# Reading a minibinder's interface with a sulfur carrier protein

The target is the molybdopterin synthase sulfur carrier subunit from Gammaproteobacteria: MTINVLFFAAFKEQLDCAELQIEAATVQTVADLQSMLIAKGDTWNKVLNTPSLLTAVNHTMVDSEYEIKAGDEVAFFPPVTGG

The starting design is a minibinder of 94 residues: NLIDRVLEILMKLGEEDIKKMAKKLGMSPYDLMILLTLFVIIKDAKKEIEEAEGDEKKQRKLRRELRTLVYMFIRLVKKVIRDFLRREYGIYIN

Predicted complex (target, then binder):
Amino acid sequence: MTINVLFFAAFKEQLDCAELQIEAATVQTVADLQSMLIAKGDTWNKVLNTPSLLTAVNHTMVDSEYEIKAGDEVAFFPPVTGG
Amino acid sequence: NLIDRVLEILMKLGEEDIKKMAKKLGMSPYDLMILLTLFVIIKDAKKEIEEAEGDEKKQRKLRRELRTLVYMFIRLVKKVIRDFLRREYGIYIN
């Protein structure tokens, strides 16, 4: 059972990745998912290790404490502003 | 070109600019920042689809990505309207 993870804008470009799947049993919250992705390598850490990261689950904007379920679609994207 | 000028301004906005704009519009700075972000990403996604003319596989993938972005945008607009009605008129909707 999986979670579908989507990347948009600069994240998509910098990771050279628009989409991947994660085993749902390996994460509980958005924060857990972010930590797992950051740990994939140096590029993932540089791109995703930011407090300004925006997240939507099933098209609804959520915070990092949101609990993810199997079958969820999780989208990550950076804010339009640099600040 | 008006759209290009709008994009240049959006790319230069800082946190304080977002707060001032949100106050004038009567909405949360967080919601405004996300709406502006989604607007820019949607516009870029539409341009990518145009640039992928002739590559049907790439266009299908890009259109799927655009649909996701549009759904997020619509849901946020609905939230903003709901919050506005509650705040200004005491009307509560789901």

The binder's helices 3 and 4 lie against a site formed by the target's strands, which supply F8, L54, A56 and F77, and its loops, which supply A9, H59, T60, M61, P79 and V80. A target helix adds the charged K12. All structures and outcomes here are computed, with effects on binding inferred from models of the complex and never measured.

## I34N

The binder's I34, on helix 3, rests against the target's L54 and M61. What happens when asparagine takes its place?

The mutant is predicted to bind far worse than the starting design, and it cannot be placed reliably on the target. A polar amide is probably a poor match for those hydrophobic neighbours.

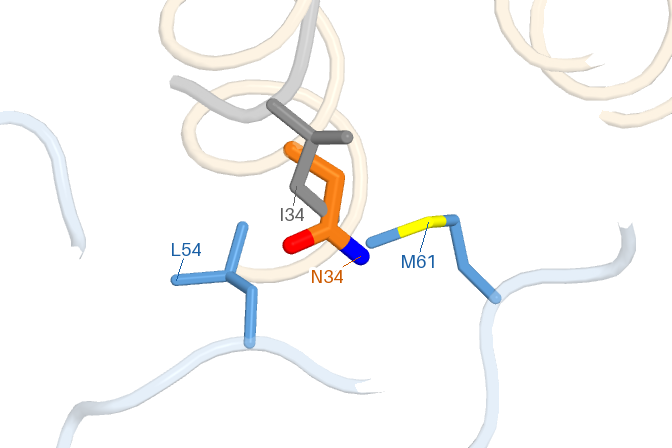
I34N is shown with the old side chain in gray, the new one in orange and the target's L54 and M61 in blue. The close-ups each come from a single predicted structure, whose polar contacts are dashed; the discussion ignores those that don't recur across predictions.

## Y71R

On binder helix 4, Y71 lies against the target's H59. How does arginine compare?

Predicted binding is about the same, so the starting design stays. R71 also meets H59, which suggests that this contact does not require an aromatic ring.

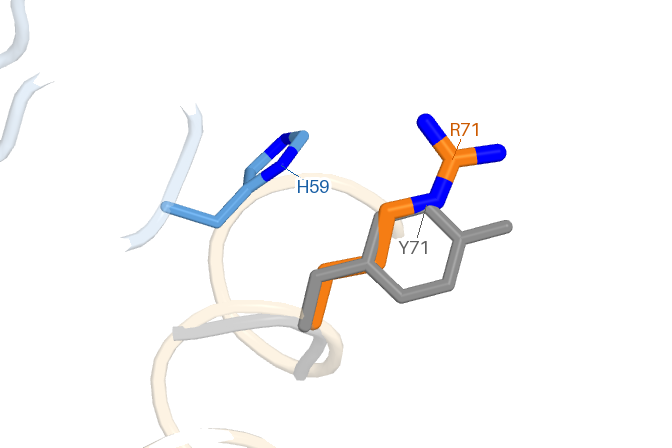
Y71R is shown beside the target's H59.

## R75N

The binder's R75, also on helix 4, touches the target's H59 and forms a hydrogen bond with T60. What does the shorter asparagine do?

This replacement is expected to enhance affinity, and the mutant becomes the best design so far. N75 trades the old contacts for a hydrogen bond to the backbone of H59. A short polar side chain may suit this loop because it has less flexibility to lose than arginine.

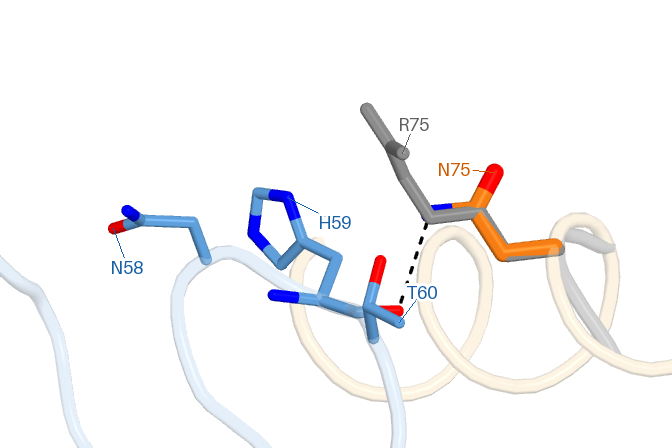
R75N appears with the target's N58, H59 and T60.

## T37A

With R75N carried forward, T37 on binder helix 3 contacts the target's F77, P79 and V80 and hydrogen-bonds to the V80 backbone. How does alanine fare here?

It comes out far behind in the prediction, which yields no dependable arrangement of the complex. Alanine lacks both threonine's hydroxyl and part of its packing surface, and either loss could contribute.

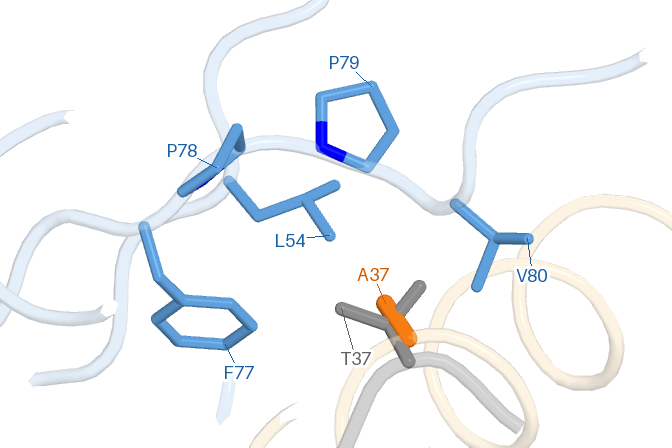
T37A is drawn among the target's L54, F77, P78, P79 and V80.

## G26K

G26 sits in a binder loop and has no lasting contact with the target. Does a lysine there make a difference?

The prediction hardly moves, and the replacement is not kept. K26 finds no steady partner either, presumably because it lies too far from the site.

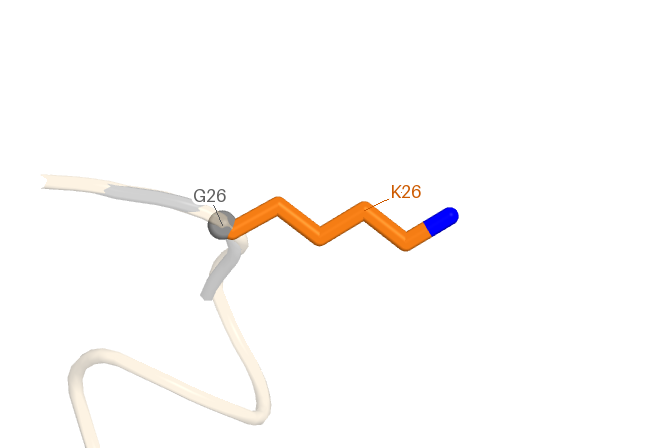
G26K is shown with no target residue near enough to draw.

## I34F

The binder's I34 meets the target's L54 and M61. What follows from putting phenylalanine in its place?

A large reduction in affinity is expected. F34 retains those partners and reaches the target's T55 and F77. Elsewhere, binder Y30 gains a hydrogen bond to the backbone of target V62, while binder M33 and L76 meet target T81 and M61, respectively. These added contacts do not explain the loss, though the bulky ring may push the binder into a less favorable position.

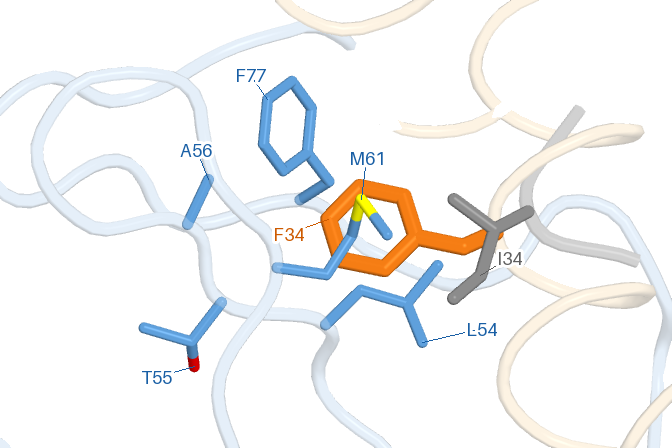
I34F is shown with the target's L54, T55, A56, M61 and F77.

## L69M

L69, on binder helix 4, leans on the target's F8. How does methionine, another hydrophobic residue, compare?

The mutant is predicted to bind worse than the best design so far. M69 still touches F8, but binder V40 loses contact with target V80. Leucine's branched shape may seat the helices better than a more flexible chain does.

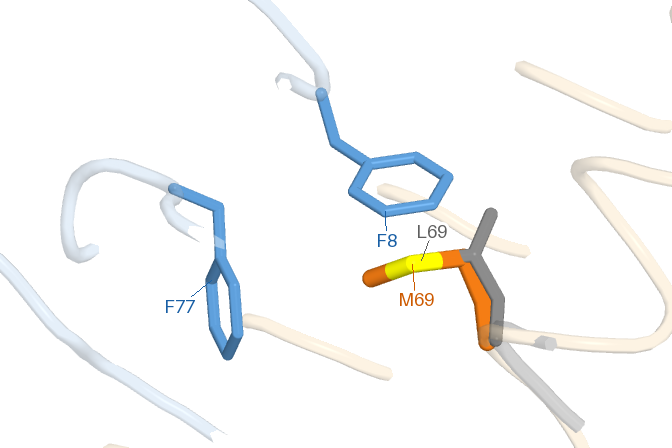
L69M appears beside the target's F8 and F77.

## L32A

L32 belongs to binder helix 3 but makes no steady contact with the target. What is the effect of trimming it to alanine?

The mutant comes out ahead in the prediction, so L32A joins R75N in the best design so far. A32 has no steady target contact either, but nearby binder L36 now touches the target's V80. The benefit is probably indirect, perhaps through a small adjustment in how the helix sits.

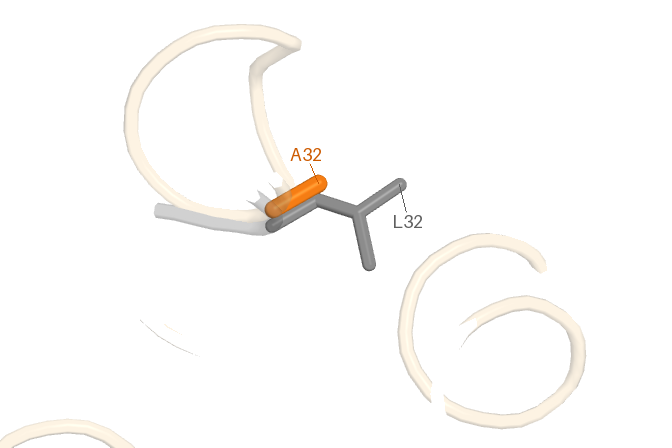
L32A is pictured with no target residue close enough to include.

## M33I

The binder's M33, on helix 3, lies against the target's L54 and P79. What changes with isoleucine?

Expected affinity stays roughly level, and methionine is retained. I33 only grazes P79 and no longer meets L54, so close packing from this position appears to be dispensable.

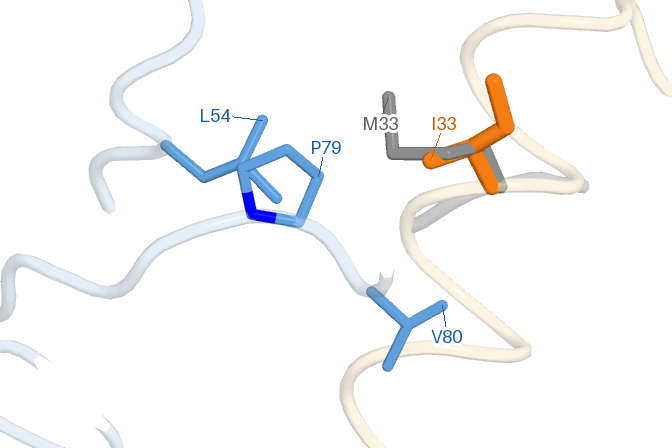
M33I is drawn with the target's L54, P79 and V80.

## M72P

From binder helix 4, M72 reaches the target's A56, H59, A75 and F77. How does the design respond to proline?

Predicted binding is far worse, and the mutant has no trustworthy placement on the target. Proline cannot reach as far as methionine and lacks the backbone NH used in helical hydrogen bonding. Lost packing and a distorted helix are both plausible causes.

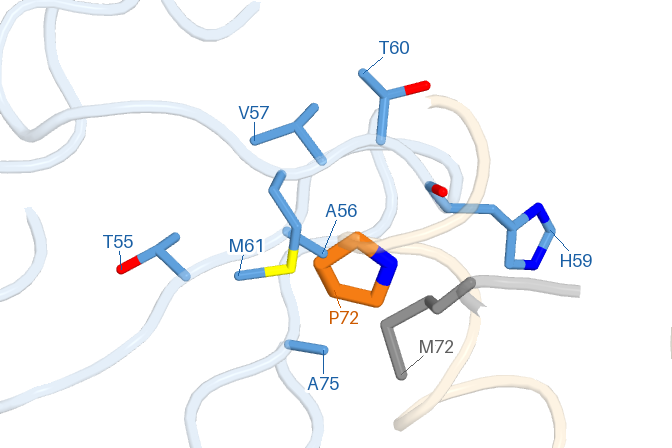
M72P is laid onto the earlier design's pose, near target residues including A56, H59 and A75.

## N75S

The binder's N75 forms a hydrogen bond with the backbone of the target's H59. What if serine stands in for it?

The two designs come out about even in the prediction, and N75 stays. S75 makes the same backbone bond, although binder T68 loses contact with H59. Either short polar residue seems able to serve this loop.

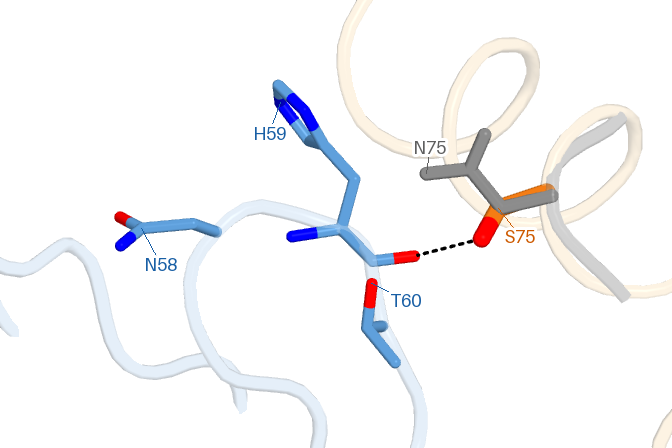
N75S is shown next to the target's N58, H59 and T60.

## K61L

K61, on binder helix 4, just brushes the target's A18. Does exchanging its charge for a hydrophobic leucine matter?

No clear change in affinity is predicted, so lysine remains. L61 makes no sustained target contact, consistent with a peripheral position that contributes little.

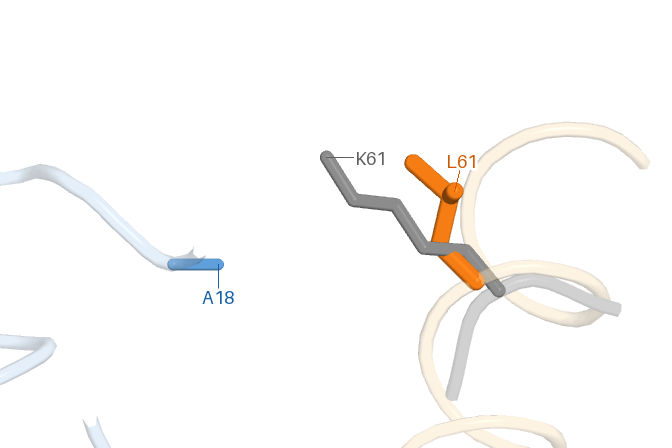
K61L appears with the target's A18.

## M72N

The binder's M72 contacts the target's A56, H59, A75 and F77. What does asparagine do in this position?

This mutant falls far behind the best design so far in the prediction. N72 touches only H59, and the target's F77 loses contact with binder T37 while gaining one with binder L69. A short, polar side chain probably leaves the hydrophobic strand surface poorly covered.

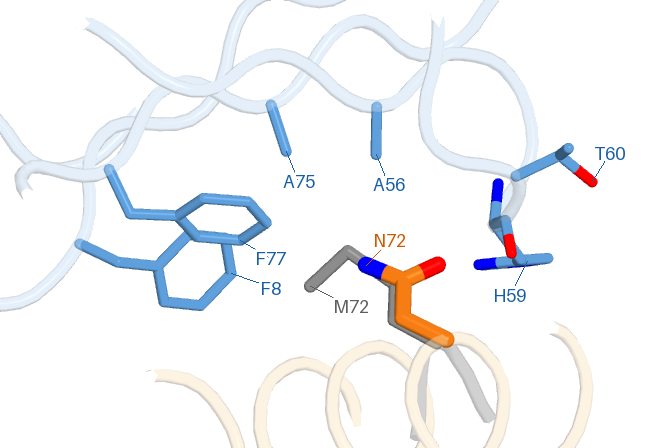
M72N is drawn among the target's F8, A56, H59, T60, A75 and F77.

## I41Y

I41, on binder helix 3, touches the target's A9 and F77. How does the larger tyrosine fare?

It is predicted to bind about as well and is not carried forward. Y41 keeps those contacts, adds target V80 and hydrogen-bonds to the backbone of target P78, while binder N75 settles against target H59. However, binder L36 leaves V80, and binder E48 loses its salt bridge to target K12 and sits near the like-charged target E13. The gains and losses may cancel.

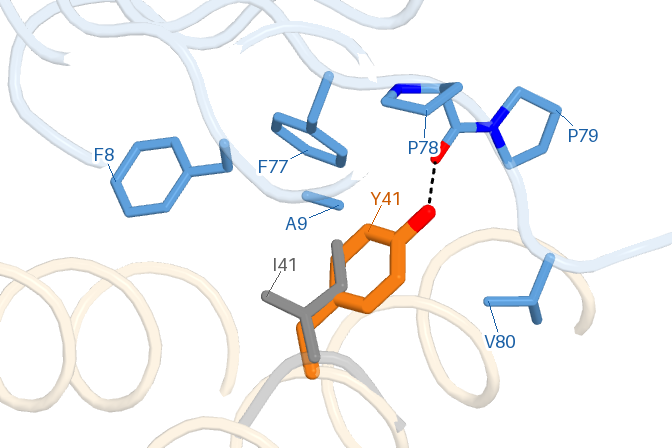
I41Y is shown with the target's F8, A9, F77, P78, P79 and V80.

## V40K

The binder's V40, on helix 3, rests on the target's V80. What comes of introducing lysine?

Modelled affinity is essentially unchanged, and valine stays. K40 still meets V80, probably through the hydrocarbon part of its side chain. Binder I41 now touches V80 as binder L36 lets go of it. The contact of binder T37 with target L54 also disappears, as does the salt bridge from binder R64 to target E19, with no evident net cost.

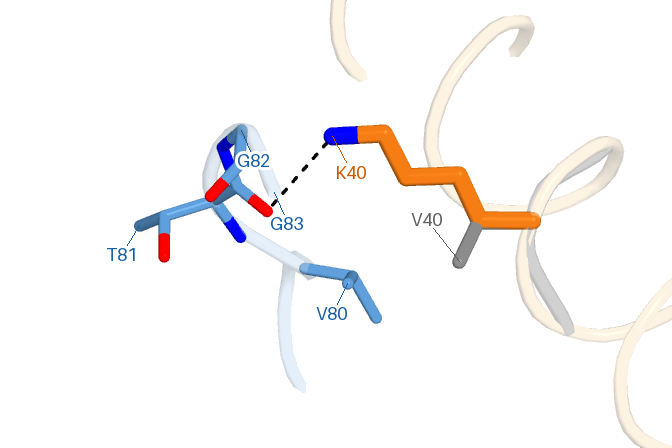
V40K appears beside the target's V80, T81, G82 and G83.

## M72Q

Glutamine is close in length to the binder's M72, which lies against the target's A56, H59, A75 and F77. How do the two compare?

The replacement is expected to reduce affinity sharply, and no reliable bound arrangement emerges. Taken with proline and asparagine, this suggests that length alone is insufficient and that methionine's nonpolar character matters too.

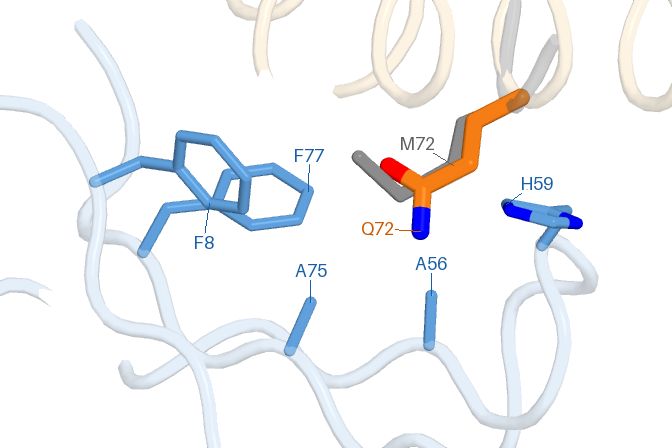
M72Q is laid onto the earlier design's pose, with the target's F8, A56, H59, A75 and F77.

## Y71N

The binder's Y71 sits against the target's H59. What happens when it shrinks to asparagine?

The prediction puts the mutant level with the best design so far, which keeps its tyrosine. N71 still contacts H59, as arginine does, so this position seems to accept quite different sizes and chemistries.

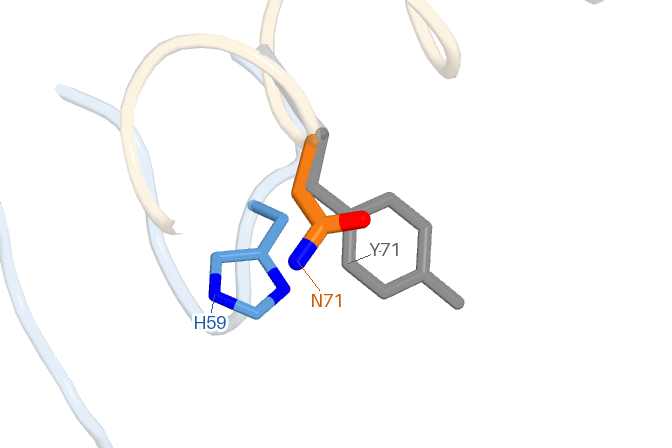
Y71N is pictured with the target's H59.

## I34W

What does tryptophan do in place of the binder's I34, which contacts the target's L54 and M61?

The mutant is predicted to bind much worse. W34 touches the target's L54, T55, M61 and F77. Binder K61 gains a salt bridge to target E19, and binder L69 and L76 reach target F77 and M61, respectively. Along helix 3, however, binder Y30 loses target L54, and binder T37 and L38 lose F77. As with phenylalanine, excess bulk probably disturbs the helix's fit.

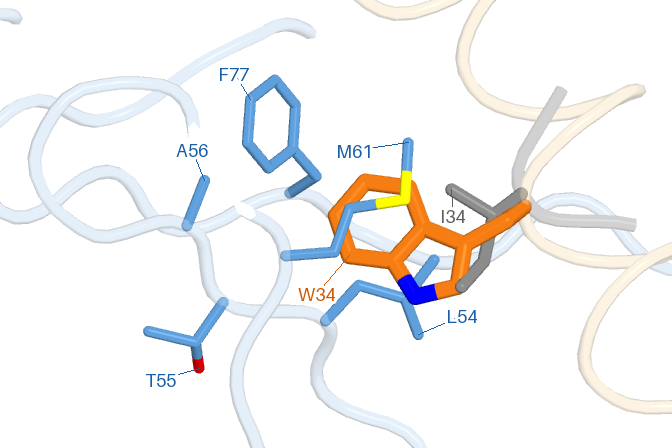
I34W is drawn with the target's L54, T55, A56, M61 and F77.

## The final design

The best design overall carries L32A/R75N. It has a confidently modelled interface and is predicted to bind far better than the start.

Its sequence is: NLIDRVLEILMKLGEEDIKKMAKKLGMSPYDAMILLTLFVIIKDAKKEIEEAEGDEKKQRKLRRELRTLVYMFINLVKKVIRDFLRREYGIYIN

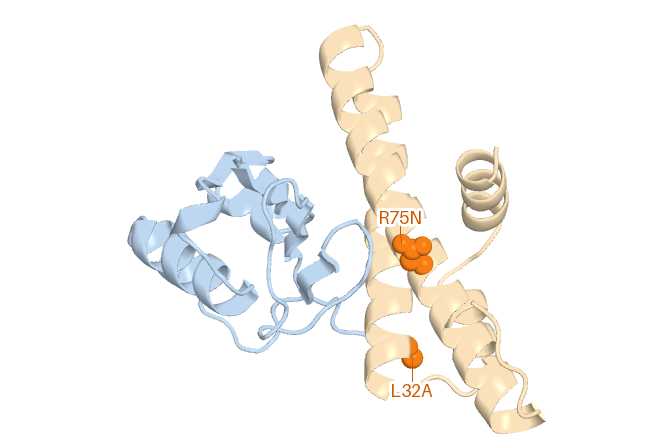
The whole final complex shows the target in pale blue and the binder in pale orange, with the side chains that differ from the start as orange spheres.

## What this target wants from a binder

The predictions favor closely fitted nonpolar side chains over the target's L54, A56, M61 and F77. Among the binder positions varied, 34, 37 and 72 appear to carry the interface. Position 34 favors isoleucine over a polar amide or a large aromatic ring. Position 37 favors threonine, which combines packing with a hydrogen bond to the backbone of target V80. Position 72 favors methionine's nonpolar reach, and at 69, leucine suits the target's F8 better than methionine does.

At binder position 75, the models prefer a short polar residue, asparagine or serine, that bonds to the backbone of target H59. They also prefer alanine to leucine at 32, apparently for indirect reasons. Binder positions 26, 33, 40, 41, 61 and 71 tolerate the replacements tried.

The predictions argue against asparagine or aromatic bulk at 34, alanine at 37, and proline or amides at 72. Extra contacts alone do not signal better predicted binding, especially when they come with a rearrangement of the surrounding interface.